The target was a secreted glycoprotein from Haloferacales, or possibly one domain of it.

Target sequence: MNRRELLQLTGVSLGFIATGCVGIDPPQDTDSDSDQSENSTPGLDANTETTQTPDPDQSETPSFAEINAEARQTLDPDHSIQIKNELSDPVNVRATVTRETTGETVHNQTYTLQPDATVMAYNTRQANPDSIEEFNVSVTANGSTDSFLVETDQCMGDVIAQVTESEGIDMVYSIC

Starting minibinder sequence: QIKYRLVKLPELESFKPGIPHINLRPRIDENGEKIYDYYSPPEFYYKGKKLTDKQIKEQLENSIKRLEKLQ

The two are predicted to dock like this:
């Protein structure tokens, strides 16, 4: 697919009627009467009671807002950082990765890339396979530097830095 | 209301399977207004279901809003 589309969203209401709006009754509160074993104190919750009853049958299709929110809290330790030389000459590039909270450098390497070459410079798993962590990723080439903050959750993707004549360093961010 | 324009890029390699990510490249046009170059796979799937054009648009807007907050 090689088309370029120009779409302006200036004040555009995406008021698509949720034609698939199937807010069919969630069984949010169905058990207030199944108290055969106990007269538990339902008044204690005051309205902040969290119903744990799963949604009805239409719940198999959660909204993307819910999917994204869950992904932002779920570890994915693998985030690759790739650098591609789109110039017609060799270029020296530096990739630097630091822990955001401490400033500790976990990666600082220079690569000589031939035209059209790509290197897989780093993967955040090397620094922390166990928990969600923020890393500052910086790429420097030809005197230009660009950077991006990677949080190692499922909502962040990989980073591709491209060295170009027109833009210096273009960073493509994958995000949900 | 945030003003920006969208430009769809040629297909780029997908970064991760699973959750539908949008690849974004922010830039400024000649009038000082924001442009987001974006890429999405030709067919987006989640849990075996192809996303509709409406769902893709919603995800694109969500991704832009989050990127704006991270900047």
């Amino acid at each position: 697919m090689n088309r370029r589309e120009l779409l302006q969203l200036t004040g555009v209401s995406l008021g698509f009627i949720a034609t698939g709006c199937v807010g069919i009754d969630p069984p949010q509160d169905t058990d207030s009467d199944s108290d055969q074993s106990e007269n538990s104190t339902p008044g204690l919750d005051a309205n902040t009671e969290t119903t744990q009853t799963p949604d009805p049958d239409q719940s198999e299709t959660p909204s993307f807002a819910e999917i994204n929110a869950e992904a932002r809290q779920t570890l994915d330790p693998d985030h690759s950082i790739q650098i591609k030389n789109e110039l017609s000459d060799p270029v020296n590039v530096r990739a630097t990765v630091t822990r955001e909270t401490t400033g500790e450098t976990v990666h600082n390497q220079t690569y000589t890339l031939q035209p059209d070459a790509t290197v897989m410079a780093y993967n955040t798993r090397q620094a922390n396979p166990d928990s969600i962590e923020e890393f500052n990723v910086s790429v420097t080439a030809n005197g230009s530097t660009d950077s991006f903050l990677v949080e190692t959750d499922q909502c962040m993707g990989d980073v591709i830095a491209q060295v170009t004549e027109s833009e210096g360093i273009d960073m493509v961010y994958s995000i949900c | 209301q945030i003003k920006y324009r969208l430009v769809k890029l040629p297909e780029l390699e997908s970064f991760k399977p699973g959750i539908p990510h949008i690849n974004l490249r922010p830039r400024i046009d000649e009038n000082g207004e924001k442009i987001y170059d974006y890429y999405s796979p030709p067919e987006f799937y989640y849990k075996g279901k192809k996303l509709t054009d409406k769902q893709i648009k919603e995800q694109l807007e969500n991704s832009i809003k989050r990127l704006e907050k991270l900047q």

All structures and effects described here came from computed predictions, not from measurements.

## Variant 1: position 19

The first mutation was I to N at position 19, in a binder loop where isoleucine rested against target A71, Q154 and C176. Predicted binding was enhanced, and the variant became the running best. The binder shifted, and N19 formed hydrogen bonds to target D76 and the backbone of Q154. An amide probably suited these polar partners better than a hydrocarbon could.

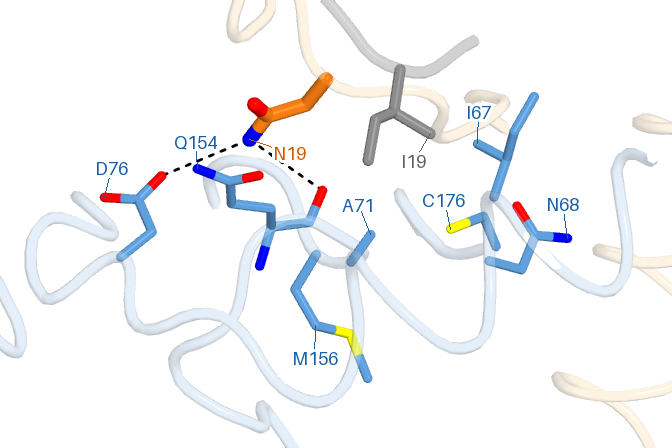
I to N at position 19 near target A71, D76, Q154 and C176, with the old side chain gray, the new one orange and target residues blue. Throughout, dashed lines are the polar contacts of just the one model drawn; a bond that most other predictions lack is treated as absent in the text.

## Variant 2: positions 20 and 27

This variant combined P to Y at position 20 with R to F at position 27. The loop proline touched target I67, A71 and C176, while the strand arginine touched target E167 and formed a salt bridge with D170. Against the running best, the pair ranked far worse.

Y20 lay against target F64, I67 and C176, F27 found no lasting partner, and binder N19 lost its hydrogen bonds. Either the bulkier loop or the missing charge could have been responsible.

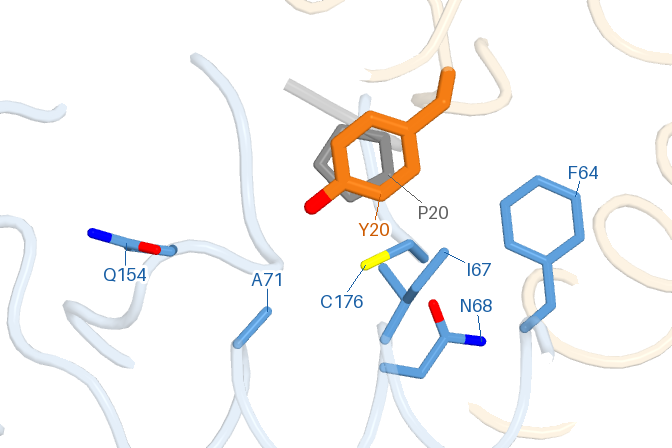
P to Y at position 20, with target F64, I67, A71 and C176.

## Variant 3: position 46

Y to F at position 46 removed the hydroxyl from a loop residue that leaned on target I67. One would expect this variant to bind far more weakly than the running best. It could not be placed reliably on the target, so no contacts were available to explain the drop.

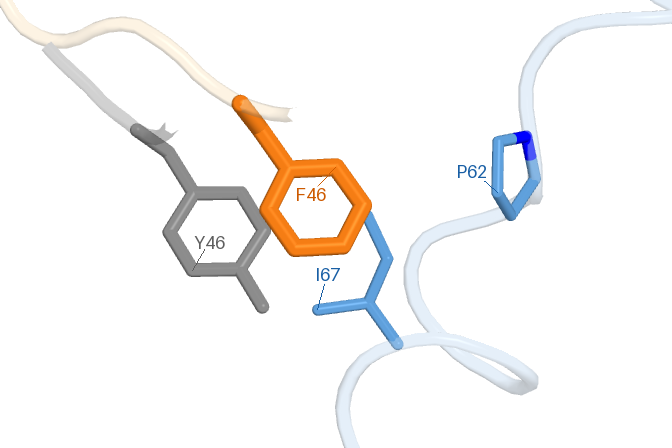
Y to F at position 46, overlaid on the earlier pose beside target P62 and I67.

## Variant 4: position 47

K to R at position 47 replaced a loop lysine that only grazed target E70. Modeling suggested that the binder lost much of its affinity. R47 formed a salt bridge with target E70, but the binder moved, separating its N19 from target D76 and its P20 from target I67. The new charge pair may have come at the expense of a better overall fit.

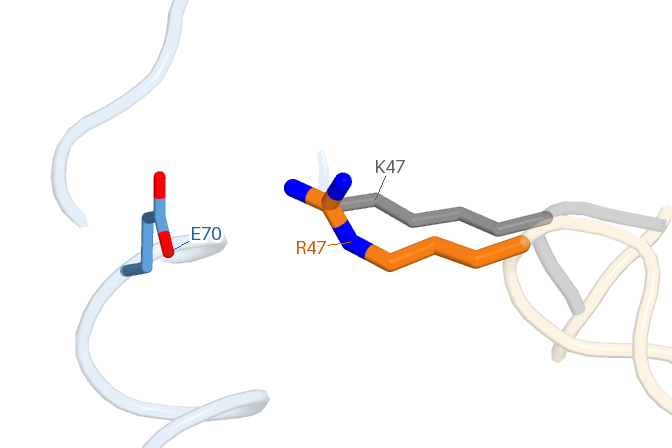
K to R at position 47, with target E70.

## Variant 5: positions 17 and 40

P to N at position 17 came with S to V at position 40. Neither original loop residue had a consistent target partner. Together the mutations made predicted binding stronger, and both were carried forward.

N17 touched target Q154 and hydrogen-bonded to D76, a bond that binder N19 gave up. In the adjusted pose, binder L9, P10 and L12 also gained contacts. V40 remained unengaged, which pointed toward position 17, although this pair alone could not settle the credit.

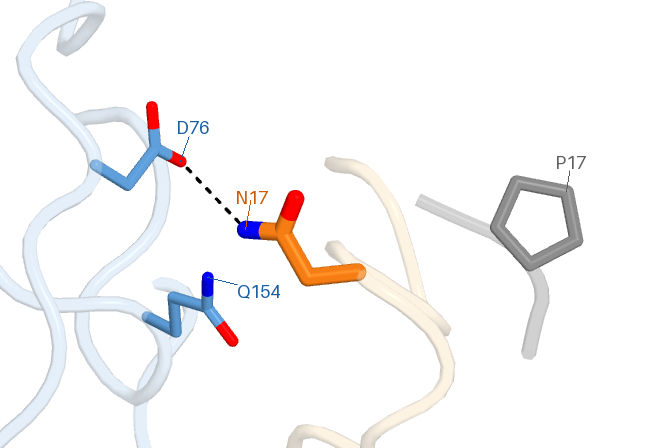
P to N at position 17, with target D76 and Q154.

## Variant 6: positions 62 and 63

Here N to E at position 62 and S to M at position 63 were examined in the binder's helix. N62 brushed target R72, while S63 sat against target I175 and hydrogen-bonded to its backbone. Predicted binding was greatly diminished relative to the running best.

E62 made only glancing contacts, and M63 touched target I175 and C176 without the hydrogen bond. A long side chain may have fitted poorly in serine's place, but the two effects were not separated.

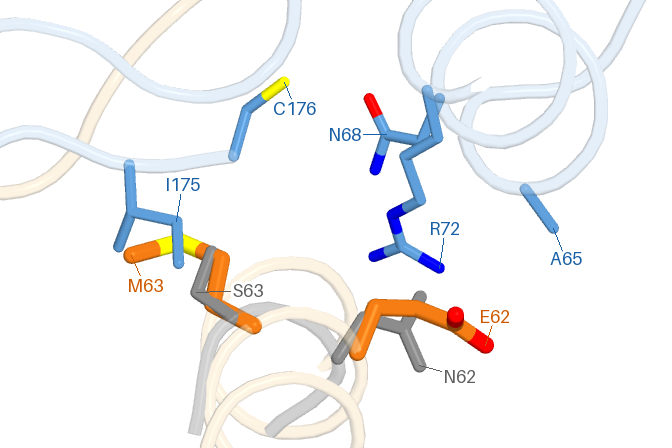
N to E at position 62 and S to M at position 63, with target N68, R72, I175 and C176.

## Variant 7: position 46

Y to F at position 46 was tried again, now in a running best whose tyrosine touched both target F64 and I67. The two designs ranked about equally, and tyrosine stayed. F46 kept both contacts, suggesting that the ring sufficed here. The contrast with variant 3 showed that a mutation's predicted effect can depend on the surrounding sequence.

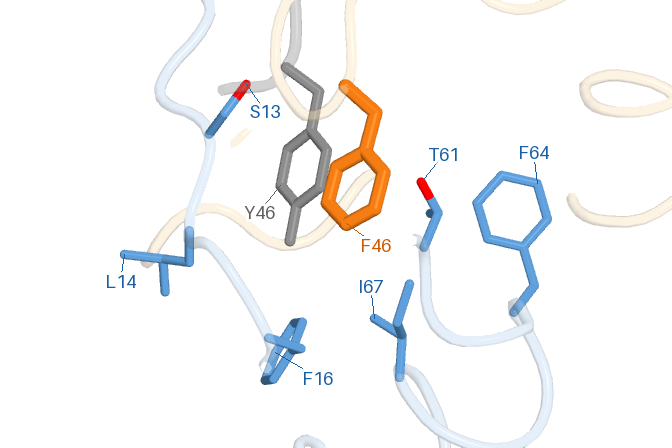
Y to F at position 46, with target T61, F64 and I67.

## Variant 8: position 2

I to W at position 2 enlarged a residue near the binder's N terminus that had no persistent target contact. One would expect this variant to bind about as tightly as the running best, which stayed in place. W2 did not engage the target either, so its larger surface presumably had nothing to add.

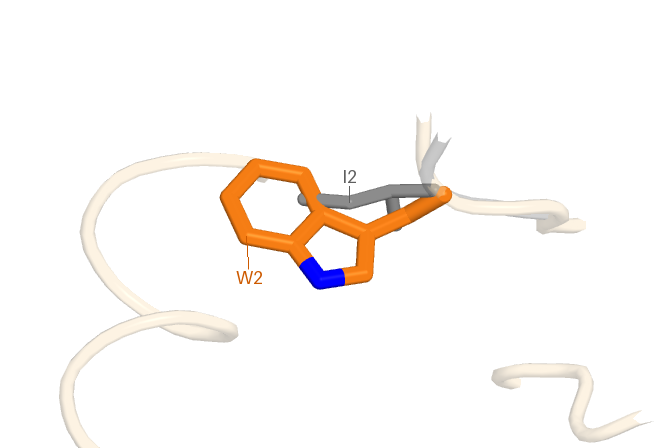
I to W at position 2, with no target residue close enough to show.

## Variant 9: positions 23 and 31

N to V at position 23 was paired with N to L at position 31. Strand residue N23 skimmed target Y173 and S174, and loop residue N31 had no regular partner. Modeling suggested that the binder retained its affinity, and neither mutation was kept. V23 lightly touched target V172, Y173 and S174, while L31 stayed unengaged. Neither hydrophobic group seemed to pack closely enough to help.

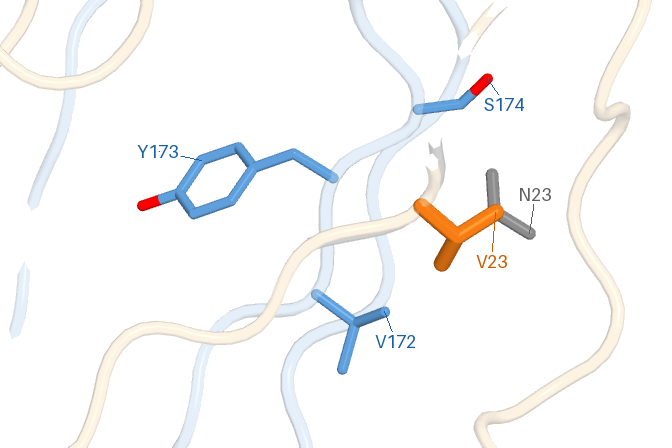
N to V at position 23, with target V172, Y173 and S174.

## Variant 10: position 13

E to D at position 13 shortened an acidic loop residue that lay near target D158 and hydrogen-bonded through its backbone to target S174. The mutation made predicted binding stronger and joined the running best.

D13 kept the backbone bond but no longer held its charge close to target D158, which probably eased repulsion. The binder also resettled: its N23 gained a hydrogen bond to target S174, while its K16 lost a salt bridge to target D158.

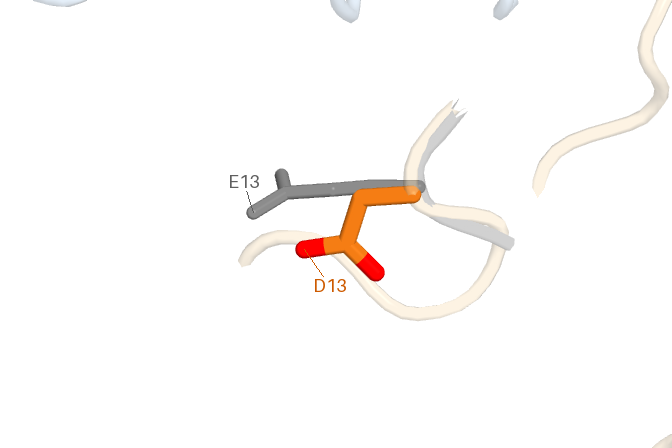
E to D at position 13, with no target residue close enough to show.

## Variant 11: position 26

Here P to V at position 26 was examined, at a strand site where proline pressed against target Y173. Predicted binding was essentially unaffected, and proline stayed. V26 scarcely reached that ring, while binder N19 and H21 picked up contacts. These gains may have offset the looser packing, or that packing may have mattered little.

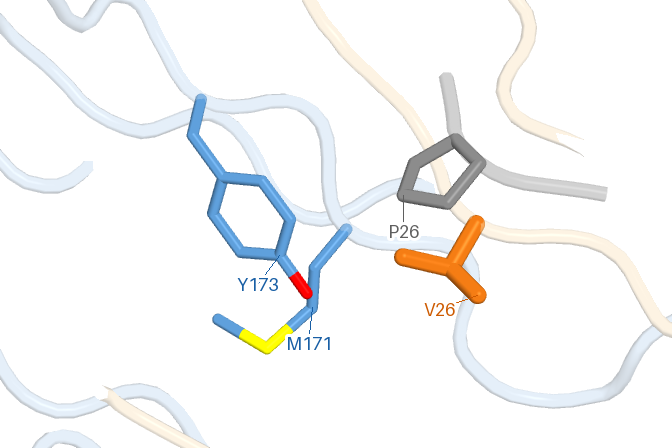
P to V at position 26, with target M171 and Y173.

## Variant 12: position 17

N to P at position 17 restored the starting residue, replacing an asparagine that hydrogen-bonded to target D76 and touched Q154. Against the running best, the variant ranked far worse.

P17 held no stable contact, and binder D13 lost its bond to target S174. Proline cannot donate a hydrogen bond and restricts the backbone, and either property could have unsettled the loop. Because binder V40 remained, this comparison isolated the value of N17.

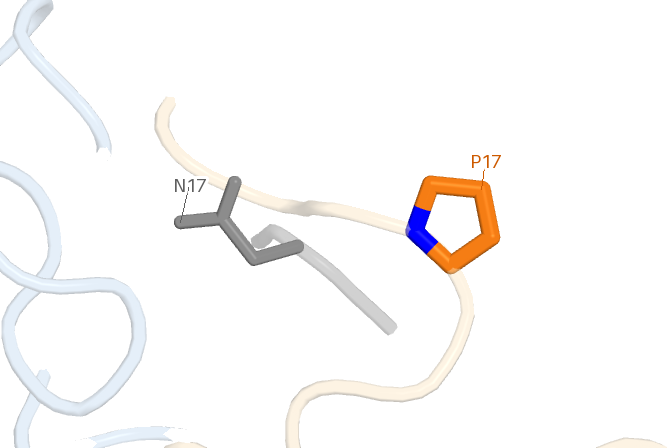
N to P at position 17, with no target residue close enough to show.

## Variant 13: position 17

N to Y at position 17 put an aromatic ring where the small amide met target D76 and Q154. One would expect this variant to bind more weakly than the running best. Y17 touched both residues and still hydrogen-bonded to D76, so its own contacts did not explain the decline. Its bulk may have disturbed neighboring binder K16, which lost touch with target G157.

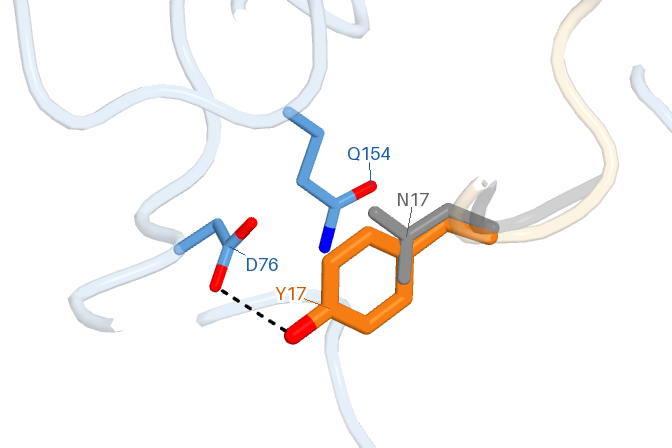
N to Y at position 17, with target D76 and Q154.

## Variant 14: position 16

K to N at position 16 replaced a loop lysine that formed a salt bridge with target D76, hydrogen-bonded to the backbone of D78 and touched G157. Modeling suggested that the binder lost affinity relative to the running best. N16 sustained none of these contacts, and binder D13 lost its bond to target S174. Asparagine probably lacked the reach and positive charge suited to this acidic patch.

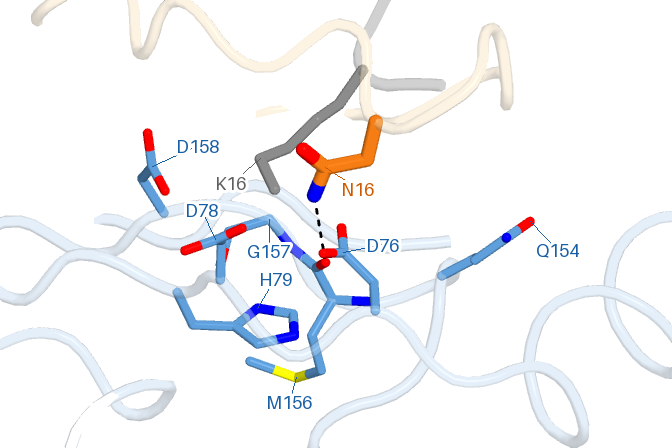
K to N at position 16, with target D76, D78, G157 and D158.

## Variant 15: position 24

L to A at position 24 trimmed a strand residue that lay against target I175 and shared a backbone hydrogen bond with target Y173. The mutation made predicted binding little different, and leucine stayed. A24 lost the side-chain packing but kept the backbone bond, suggesting that strand pairing mattered more here. New contacts, including a salt bridge from binder R25 to target D170, may also have compensated.

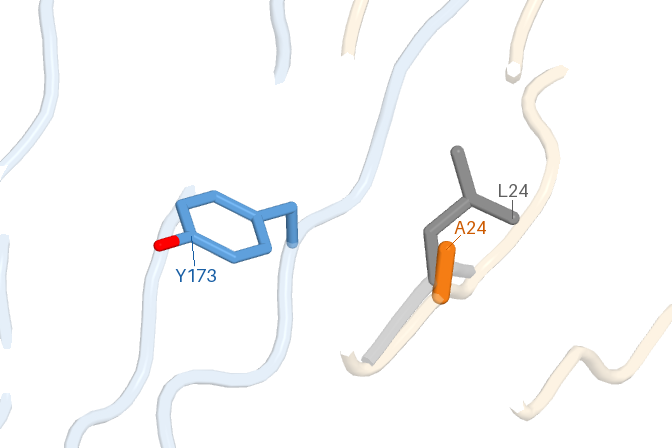
L to A at position 24, with target Y173.

## Variant 16: positions 43 and 53

Here E to Y at position 43, in a loop, was examined with D to E at position 53, in the helix. Neither original residue consistently touched the target. Predicted binding was largely unaffected, and the running best stood. Y43 and E53 also lacked lasting partners, the likely reason so little changed.

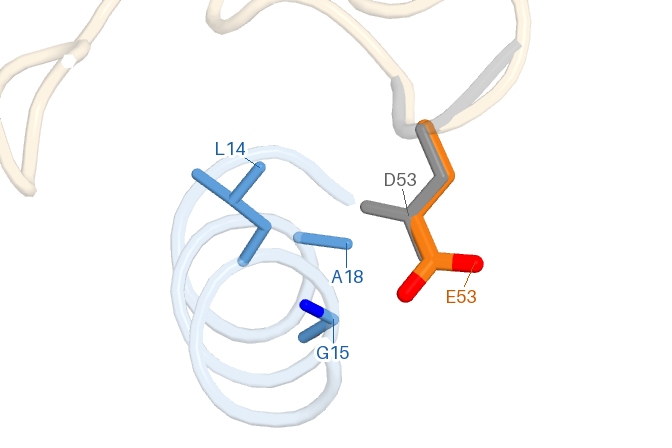
D to E at position 53, with target L14, G15 and A18.

## Variant 17: positions 21 and 66

H to I at position 21 accompanied R to D at position 66. Loop residue H21 hydrogen-bonded to the backbone of target Q154 and touched C155, S174 and I175. Helix residue R66 formed salt bridges with target E151 and D153 and bonded to the backbone of C155, while lying near the target's positive R72. Against the running best, the pair ranked far worse.

I21 touched target S174, I175 and C176 but made no hydrogen bond. D66 paired with target R72 and lost both earlier salt bridges. One new charge pair probably could not replace the lost polar network, though neither mutation was tested alone.

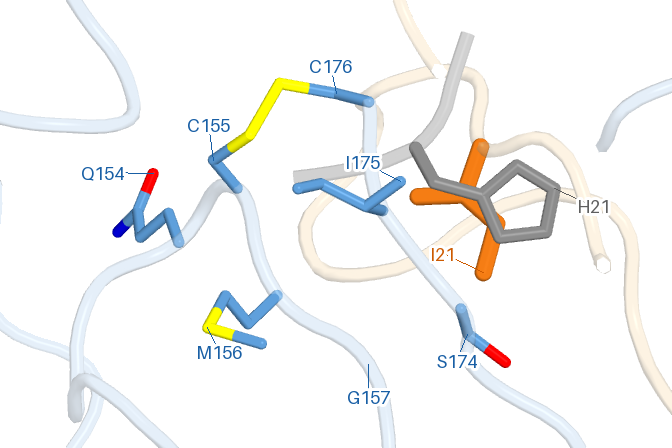
H to I at position 21, with target Q154, C155, S174, I175 and C176.

## The best design and the target's preferences

Variant 10 was the best overall, ranking far above the start with a confidently predicted interface. It carried E to D at position 13, P to N at position 17, I to N at position 19 and S to V at position 40.

Final sequence: QIKYRLVKLPELDSFKNGNPHINLRPRIDENGEKIYDYYVPPEFYYKGKKLTDKQIKEQLENSIKRLEKLQ

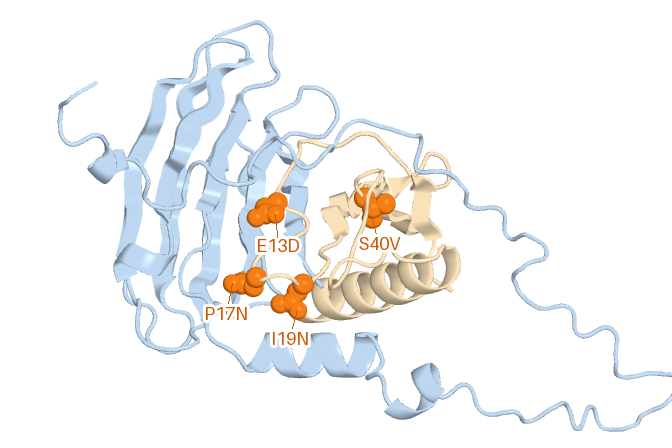
The final complex, with the target pale blue, the binder pale orange and side chains that differ from the start as orange spheres.

The predictions favored a polar binder loop facing target D76, Q154 and D158: a long positive side chain at position 16, asparagine over tyrosine or proline at 17, and the shorter acid at 13. Asparagine was also preferred to isoleucine at 19, although its early contacts did not persist in the final model.

Binder positions 22 and 24 paired through their backbones with target I175 and Y173, and positions 23, 24 and 26 tolerated the replacements tried. Hydrophobic packing came from binder L9, P10 and L12 around target V172, and from binder P20, Y46 and L51 around target F64. Paired mutations suggested, less directly, keeping binder P20, the hydrogen-bonding H21 and S63, and the positive R27 and R66 opposite target acids.

Overall, the predictions argued against removing these polar links or gaining a single salt bridge at the cost of established contacts, and they gave no reward for adding hydrophobic bulk where it could not reach the target.